# Minibinder substitutions against an Actinomycetes polyketide cyclase

The target was an Actinomycetes protein of the polyketide cyclase / dehydrase and lipid transport family.

Target sequence: MTRLKLTAAARPEQVLATVRETFESRDYLWEQTGPLTAVASEGGRPVRHTMTAQRLRVAVRVDTEARRLVLTQETHGAAYAGNDAPVFVVWLTMRFRRIVRAVREDLAAATLR

Starting binder: NTISPKSIRIMKRNTRIVSSWIRRKLKSGEMSPEEGLANALEFLSNLIDFILDEAEKDDDDVDDDD

Backbone model:
Amino acid sequence: MTRLKLTAAARPEQVLATVRETFESRDYLWEQTGPLTAVASEGGRPVRHTMTAQRLRVAVRVDTEARRLVLTQETHGAAYAGNDAPVFVVWLTMRFRRIVRAVREDLAAATLR
Amino acid sequence: NTISPKSIRIMKRNTRIVSSWIRRKLKSGEMSPEEGLANALEFLSNLIDFILDEAEKDDDDVDDDD
Repeated sequence: MTRLKLTAAARPEQVLATVRETFESRDYLWEQTGPLTAVASEGGRPVRHTMTAQRLRVAVRVDTEARRLVLTQETHGAAYAGNDAPVFVVWLTMRFRRIVRAVREDLAAATLR
Repeated sequence: NTISPKSIRIMKRNTRIVSSWIRRKLKSGEMSPEEGLANALEFLSNLIDFILDEAEKDDDDVDDDD
């Protein structure tokens, strides 16, 4: 889970619109689940030489009281890993950090944080 | 902007996990040398991104799993 600070002037709909563009530009499927919530799911085919047996899912929530964007990794392990489960967790977590960094940069560019 | 001791421990652990996995799969024949190289390069790319993100991170943000 990652909590990103938002400015006091950042409106939730503007935050979610910015974050949607970050995810969709990287081939995530965006589904808005409420006025303050969404889920972004990794798309495309797994690359043969990567450990992407499971797709990353990110829960997105605007916390208006704390003035933070909350990003939660919802995909934790690989059903097919057996003894390799720790490796899949490493790969999923690294992809999560990469997309969080992209969101952080795009929010900064939009002056929302 | 220094890299935290926690982040260093995470990087070391992740490196050990991925390196050990690649070595095991190469030894067993489940992974070709070509696949082993591709996986190692992908991991190295992710490690570099992690280091750069830690160097540029805003102190006001909170990461629970880093």

Every statement about binding rests on a computed assessment of a predicted structure, with nothing measured.

## The acidic tail and helix edges

The first mutant combined V62E and D63E in the binder's tail, where V62 grazed target T2 and R3, and D63 hydrogen-bonded to T2. The substitutions were predicted to be neutral for affinity, so the parent (the best design so far) stayed unchanged. E62 made a backbone hydrogen bond and a salt bridge with target R3, while E63 paired with R97. Such exposed pairs may gain little over contact with water.

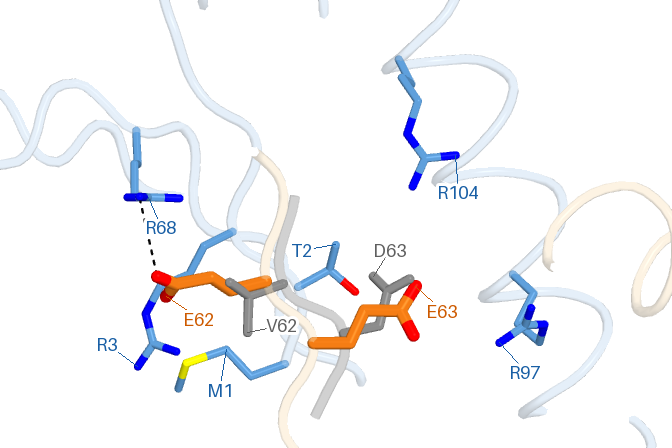
V62E and D63E, with old side chains gray, new ones orange and target residues, including T2, R3 and R97, blue. Each close-up shows one of several predicted models, with close polar atoms joined by dashes; the discussion ignores those that don't recur across predictions.

Next came D60E and D64G. D60 had salt-bridged target K5 and hydrogen-bonded to R68, while D64 brushed M1 and R3. The modelled hold was neither tighter nor looser. E60 kept the K5 bridge without the R68 bond, and G64 bonded to the backbone of target M1.

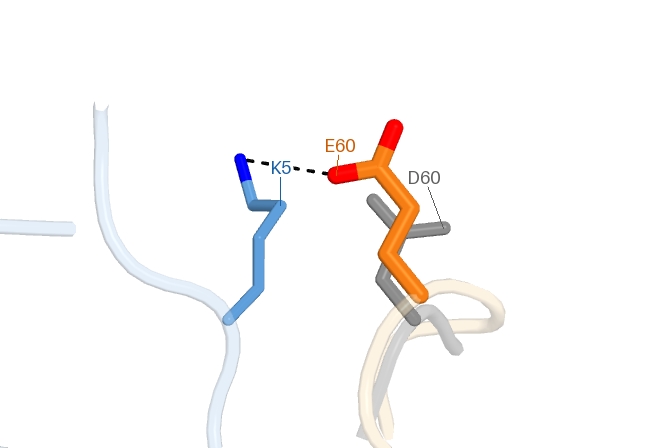
D60E beside target K5.

A38M changed a residue resting on target H49, and D61E one that contacted L4, K5, R104 and R113. This mutant was expected to bind about as well as the parent. M38 found no lasting partner, but E61 kept both arginine salt bridges, perhaps because charge mattered more than length.

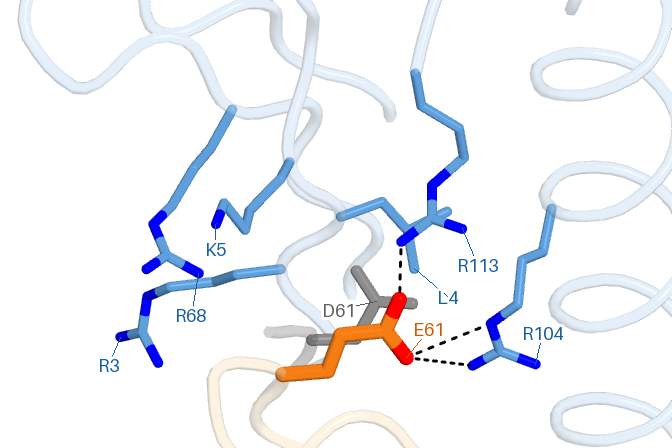
D61E among target L4, K5, R104 and R113.

R24H and E35Q replaced the salt-bridge partners of target D84 and R48, respectively; E35 also touched H49. The substitutions left predicted affinity about level. Neither new residue held a contact, suggesting that both bridges were dispensable.

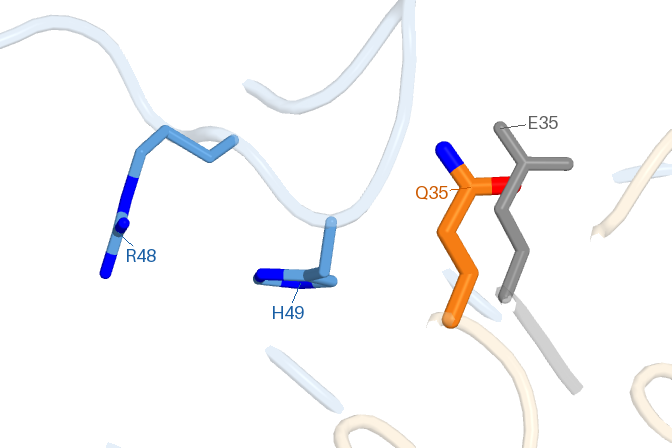
E35Q near target R48 and H49.

## The face along target P86 to R104

F43H was paired with D53L. F43 had lain against target W91 and M94, while D53 bridged R97 and R104 and touched R101. The predicted hold was looser. H43 kept only W91, L53 met target M94, R95 and R98, and the binder shifted, taking its I17 off V87 and V90. A more polar ring in a greasy patch, the lost salt bridges, or both could have been responsible.

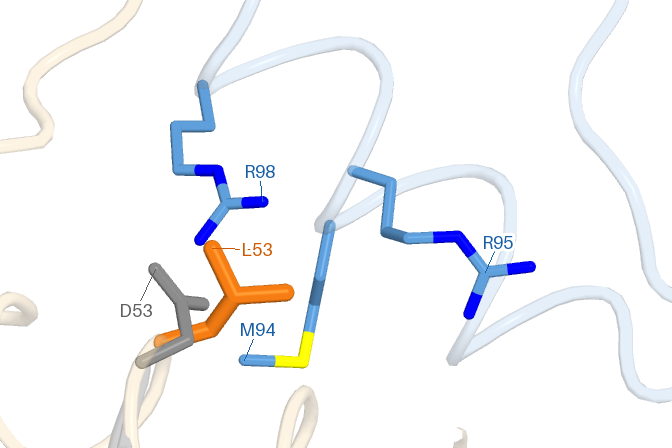
D53L near target M94, R95 and R98, with the old binder laid onto the new pose.

I17W and D49L altered an isoleucine nestled among target P86, V87 and V90 and an aspartate paired with R98. The mutant was expected to bind far less avidly than the parent. It could not be placed reliably on the target, leaving no contacts to interpret. Crowding by tryptophan and the loss of a complementary charge were both plausible causes.

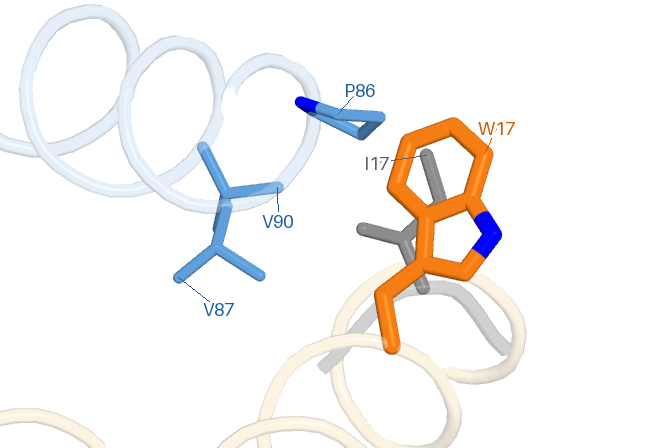
I17W with target P86, V87 and V90.

F50W enlarged a ring lying against target R97, while D66Q changed a tail residue with no regular partner. The substitutions enhanced predicted affinity, and both were carried forward. W50 still lay against R97, and Q66 hydrogen-bonded to it. That arginine lost its bridge to binder E54, but also its like-charge neighbour, binder K57. The broader indole may have suited the flat guanidinium group, though this mutant did not separate the two substitutions.

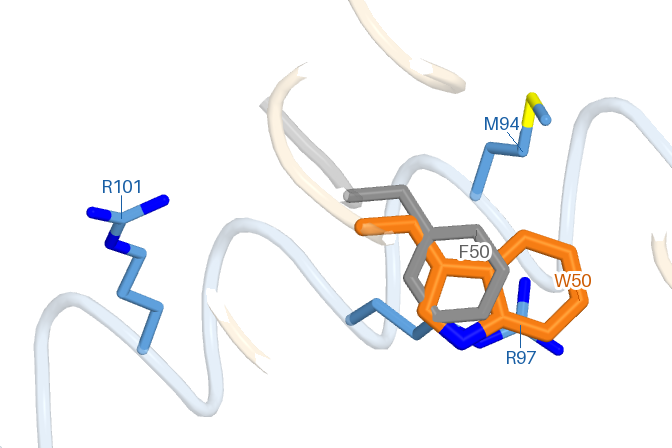
F50W beside target M94, R97 and R101.

On this parent, F43A removed the ring touching target W91 and M94, and D53R reversed a charge that now only skimmed R101 and R104. The computed hold was far looser, and no dependable binding arrangement emerged. Alanine probably left a hydrophobic gap, and arginine may have been repelled by the target's own arginines.

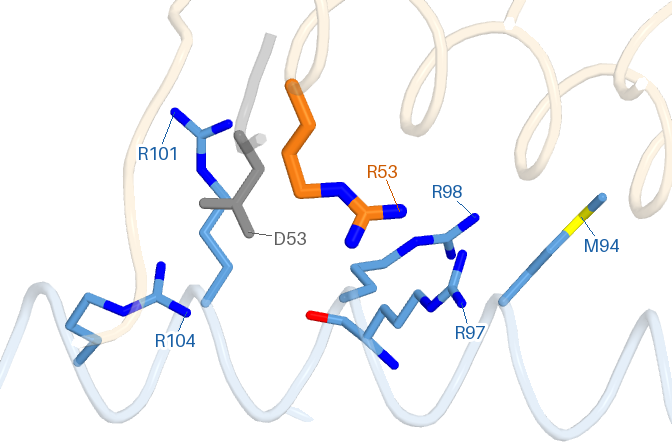
D53R with target R97, R98, R101 and R104.

W21H and E56M changed a tryptophan contacting target V87 and W91 and a glutamate with no stable contact. The mutant was predicted to bind about as avidly as the parent. H21 sat against target D84 and V87, while M56 stayed free. A smaller ring apparently sufficed at 21.

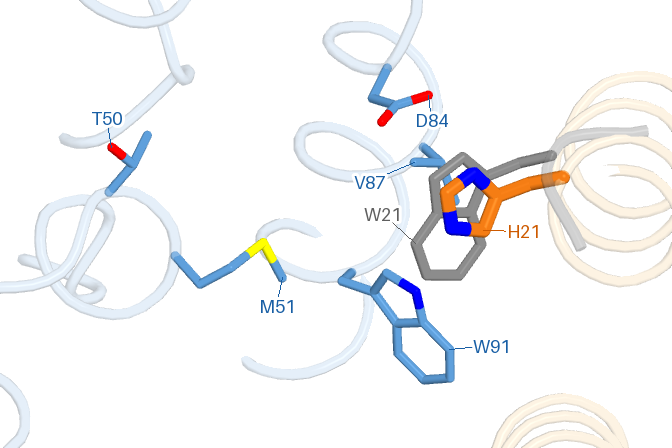
W21H near target D84, V87 and W91.

## Around target W91 and R98

E35D shortened the partner of target R48, and N46L replaced an amide that touched M94 and hydrogen-bonded to R98. The substitutions raised predicted affinity, and both entered the parent. D35 scarcely reached R48, whereas L46 settled among target W91, M94, R95 and R98. Binder S45 now hydrogen-bonded to R98, and binder V18 reached W91. Leucine plausibly suited a site lined by an indole, a methionine and the aliphatic stems of two arginines, although it was not tested alone.

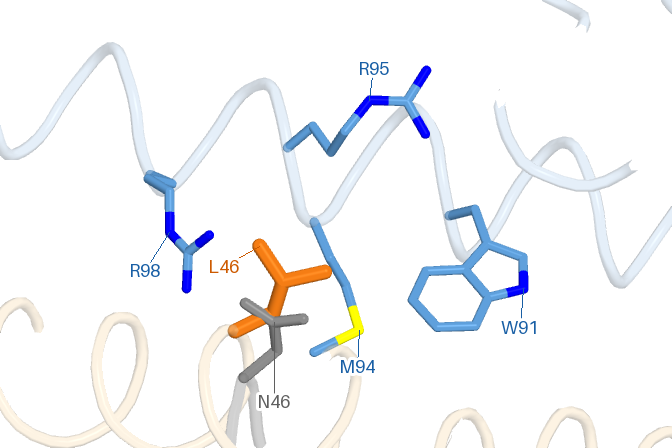
N46L among target W91, M94, R95 and R98.

R24E and E42Y followed. R24 had paired with target D84, while E42 touched W91 and bridged R98. The modelled grip was essentially unchanged. E24 lost contact, and Y42 spread across target V47, T50, W91 and R95. Extra packing may have offset the lost bridges, or neither may have mattered much.

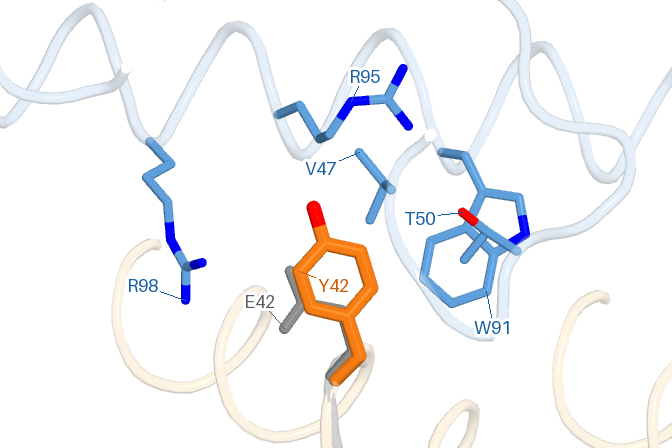
E42Y beside target V47, T50, W91 and R95.

F43V and L46Y changed two residues that shared target W91 and M94, with L46 also touching R95 and R98. This mutant was expected to bind much less avidly than the parent. Y46 kept leucine's partners, but binder V43 and L47 both lacked contact with M94, and binder W21 left target M51. Valine may have been too short, or tyrosine too bulky, for the helix to sit closely.

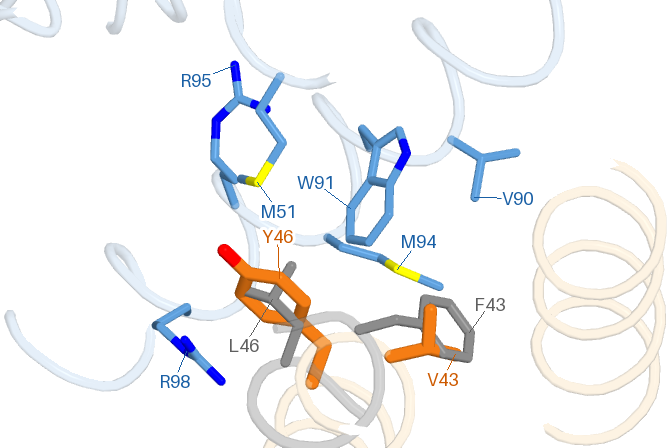
L46Y and F43V facing target W91, M94, R95 and R98.

## The tail and the two-helix face

V62E was tried again, now with Q66D. V62 lay against target R3 with a backbone hydrogen bond, while Q66 no longer had a persistent contact. The substitutions were neutral for computed affinity. E62 added a salt bridge to R3, and D66 remained unengaged. Restoring D66 without evident cost pointed to W50 as the likelier source of the earlier F50W/D66Q gain.

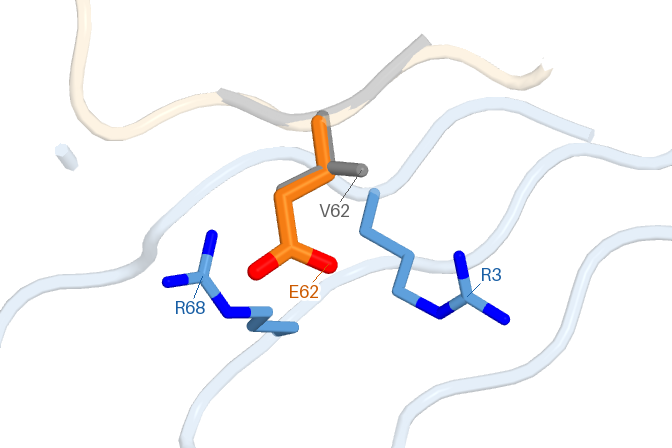
V62E near target R3 and R68.

D35N and D63E changed residues that brushed target R48 and hydrogen-bonded to T2, respectively. The predicted hold neither tightened nor loosened. N35 grazed target H49, and E63 touched T2 and bridged R97 and R104. Tolerance of a neutral residue at 35 supported N46L as the likelier contributor to the E35D/N46L gain.

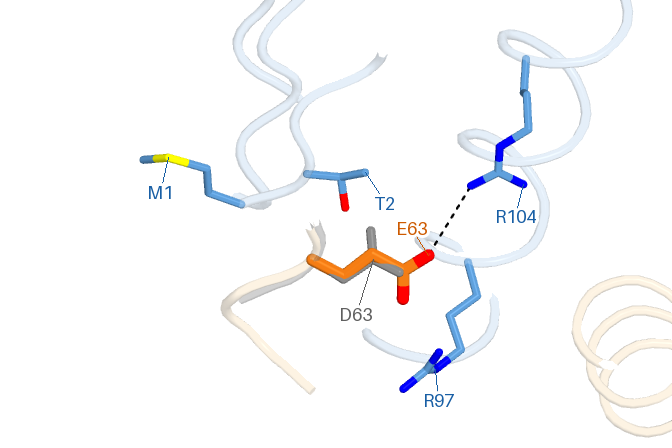
D63E with target T2, R97 and R104.

N14T changed a residue touching target V90, and L46I replaced the leucine among W91, M94, R95 and R98. The mutant was predicted to bind far less avidly than the parent. T14 kept V90 and added M94, but I46 missed R95. Binder V18 also lost target V90 and W91, and binder L47 lost M94. Both new residues branch at the beta carbon, which may have strained the helices or disturbed their packing.

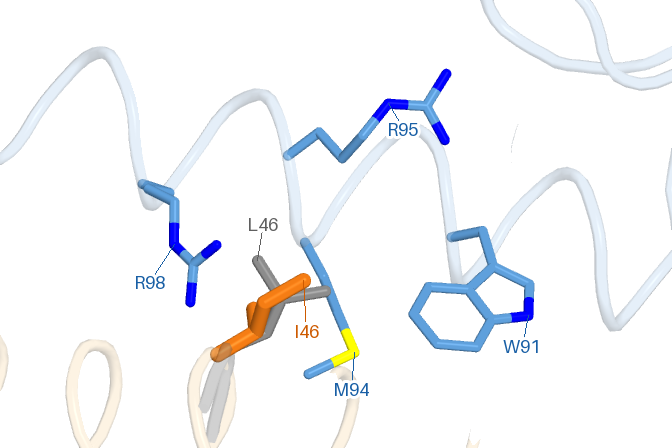
L46I among target W91, M94, R95 and R98.

V18L enlarged a residue against target V90 and W91, while D58Q neutralized a partner of K5. The substitutions had no clear effect on predicted affinity. L18 kept both contacts, and Q58 only skimmed target R113. Position 18 apparently had room for another carbon.

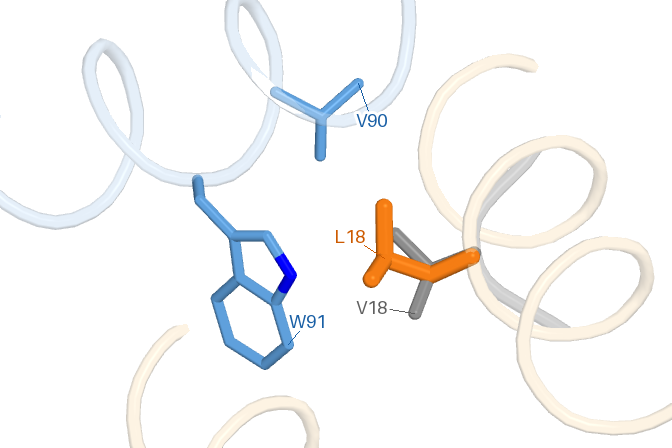
V18L beside target V90 and W91.

## The interface as a whole

The best design carried E35D, N46L, F50W and D66Q, and was predicted to bind far better than the starting binder, with a confidently modelled interface.

Final binder: NTISPKSIRIMKRNTRIVSSWIRRKLKSGEMSPEDGLANALEFLSLLIDWILDEAEKDDDDVDDDQ

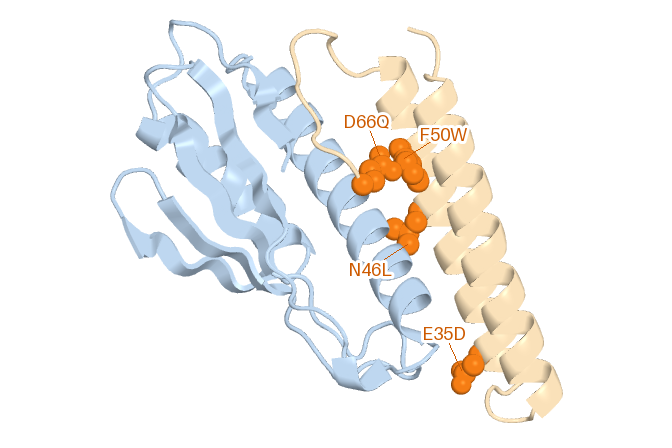
The final complex, with the target pale blue, the binder pale orange and side chains that differ from the start as orange spheres.

The predictions favored a close hydrophobic fit along the target helix from P86 to R98. On the binder, that meant leucine at 46, phenylalanine at 43, isoleucine at 17 and valine or leucine at 18, with tryptophan at 50 against target R97. They also favored keeping binder N14 beside target V90, and the acidic D49 and D53 facing target R98, R101 and R104. Because substitutions came in pairs, each of these preferences remained an inference.

The changes to avoid, by the same predictions, were smaller or more polar residues at 43, tyrosine or isoleucine at 46, threonine at 14, tryptophan at 17, and loss of the acids at 49 or 53. Binder positions 21, 24, 35, 38, 42 and 56 and the tail tolerated the substitutions tried, and extra salt bridges from the tail brought no clear predicted gain.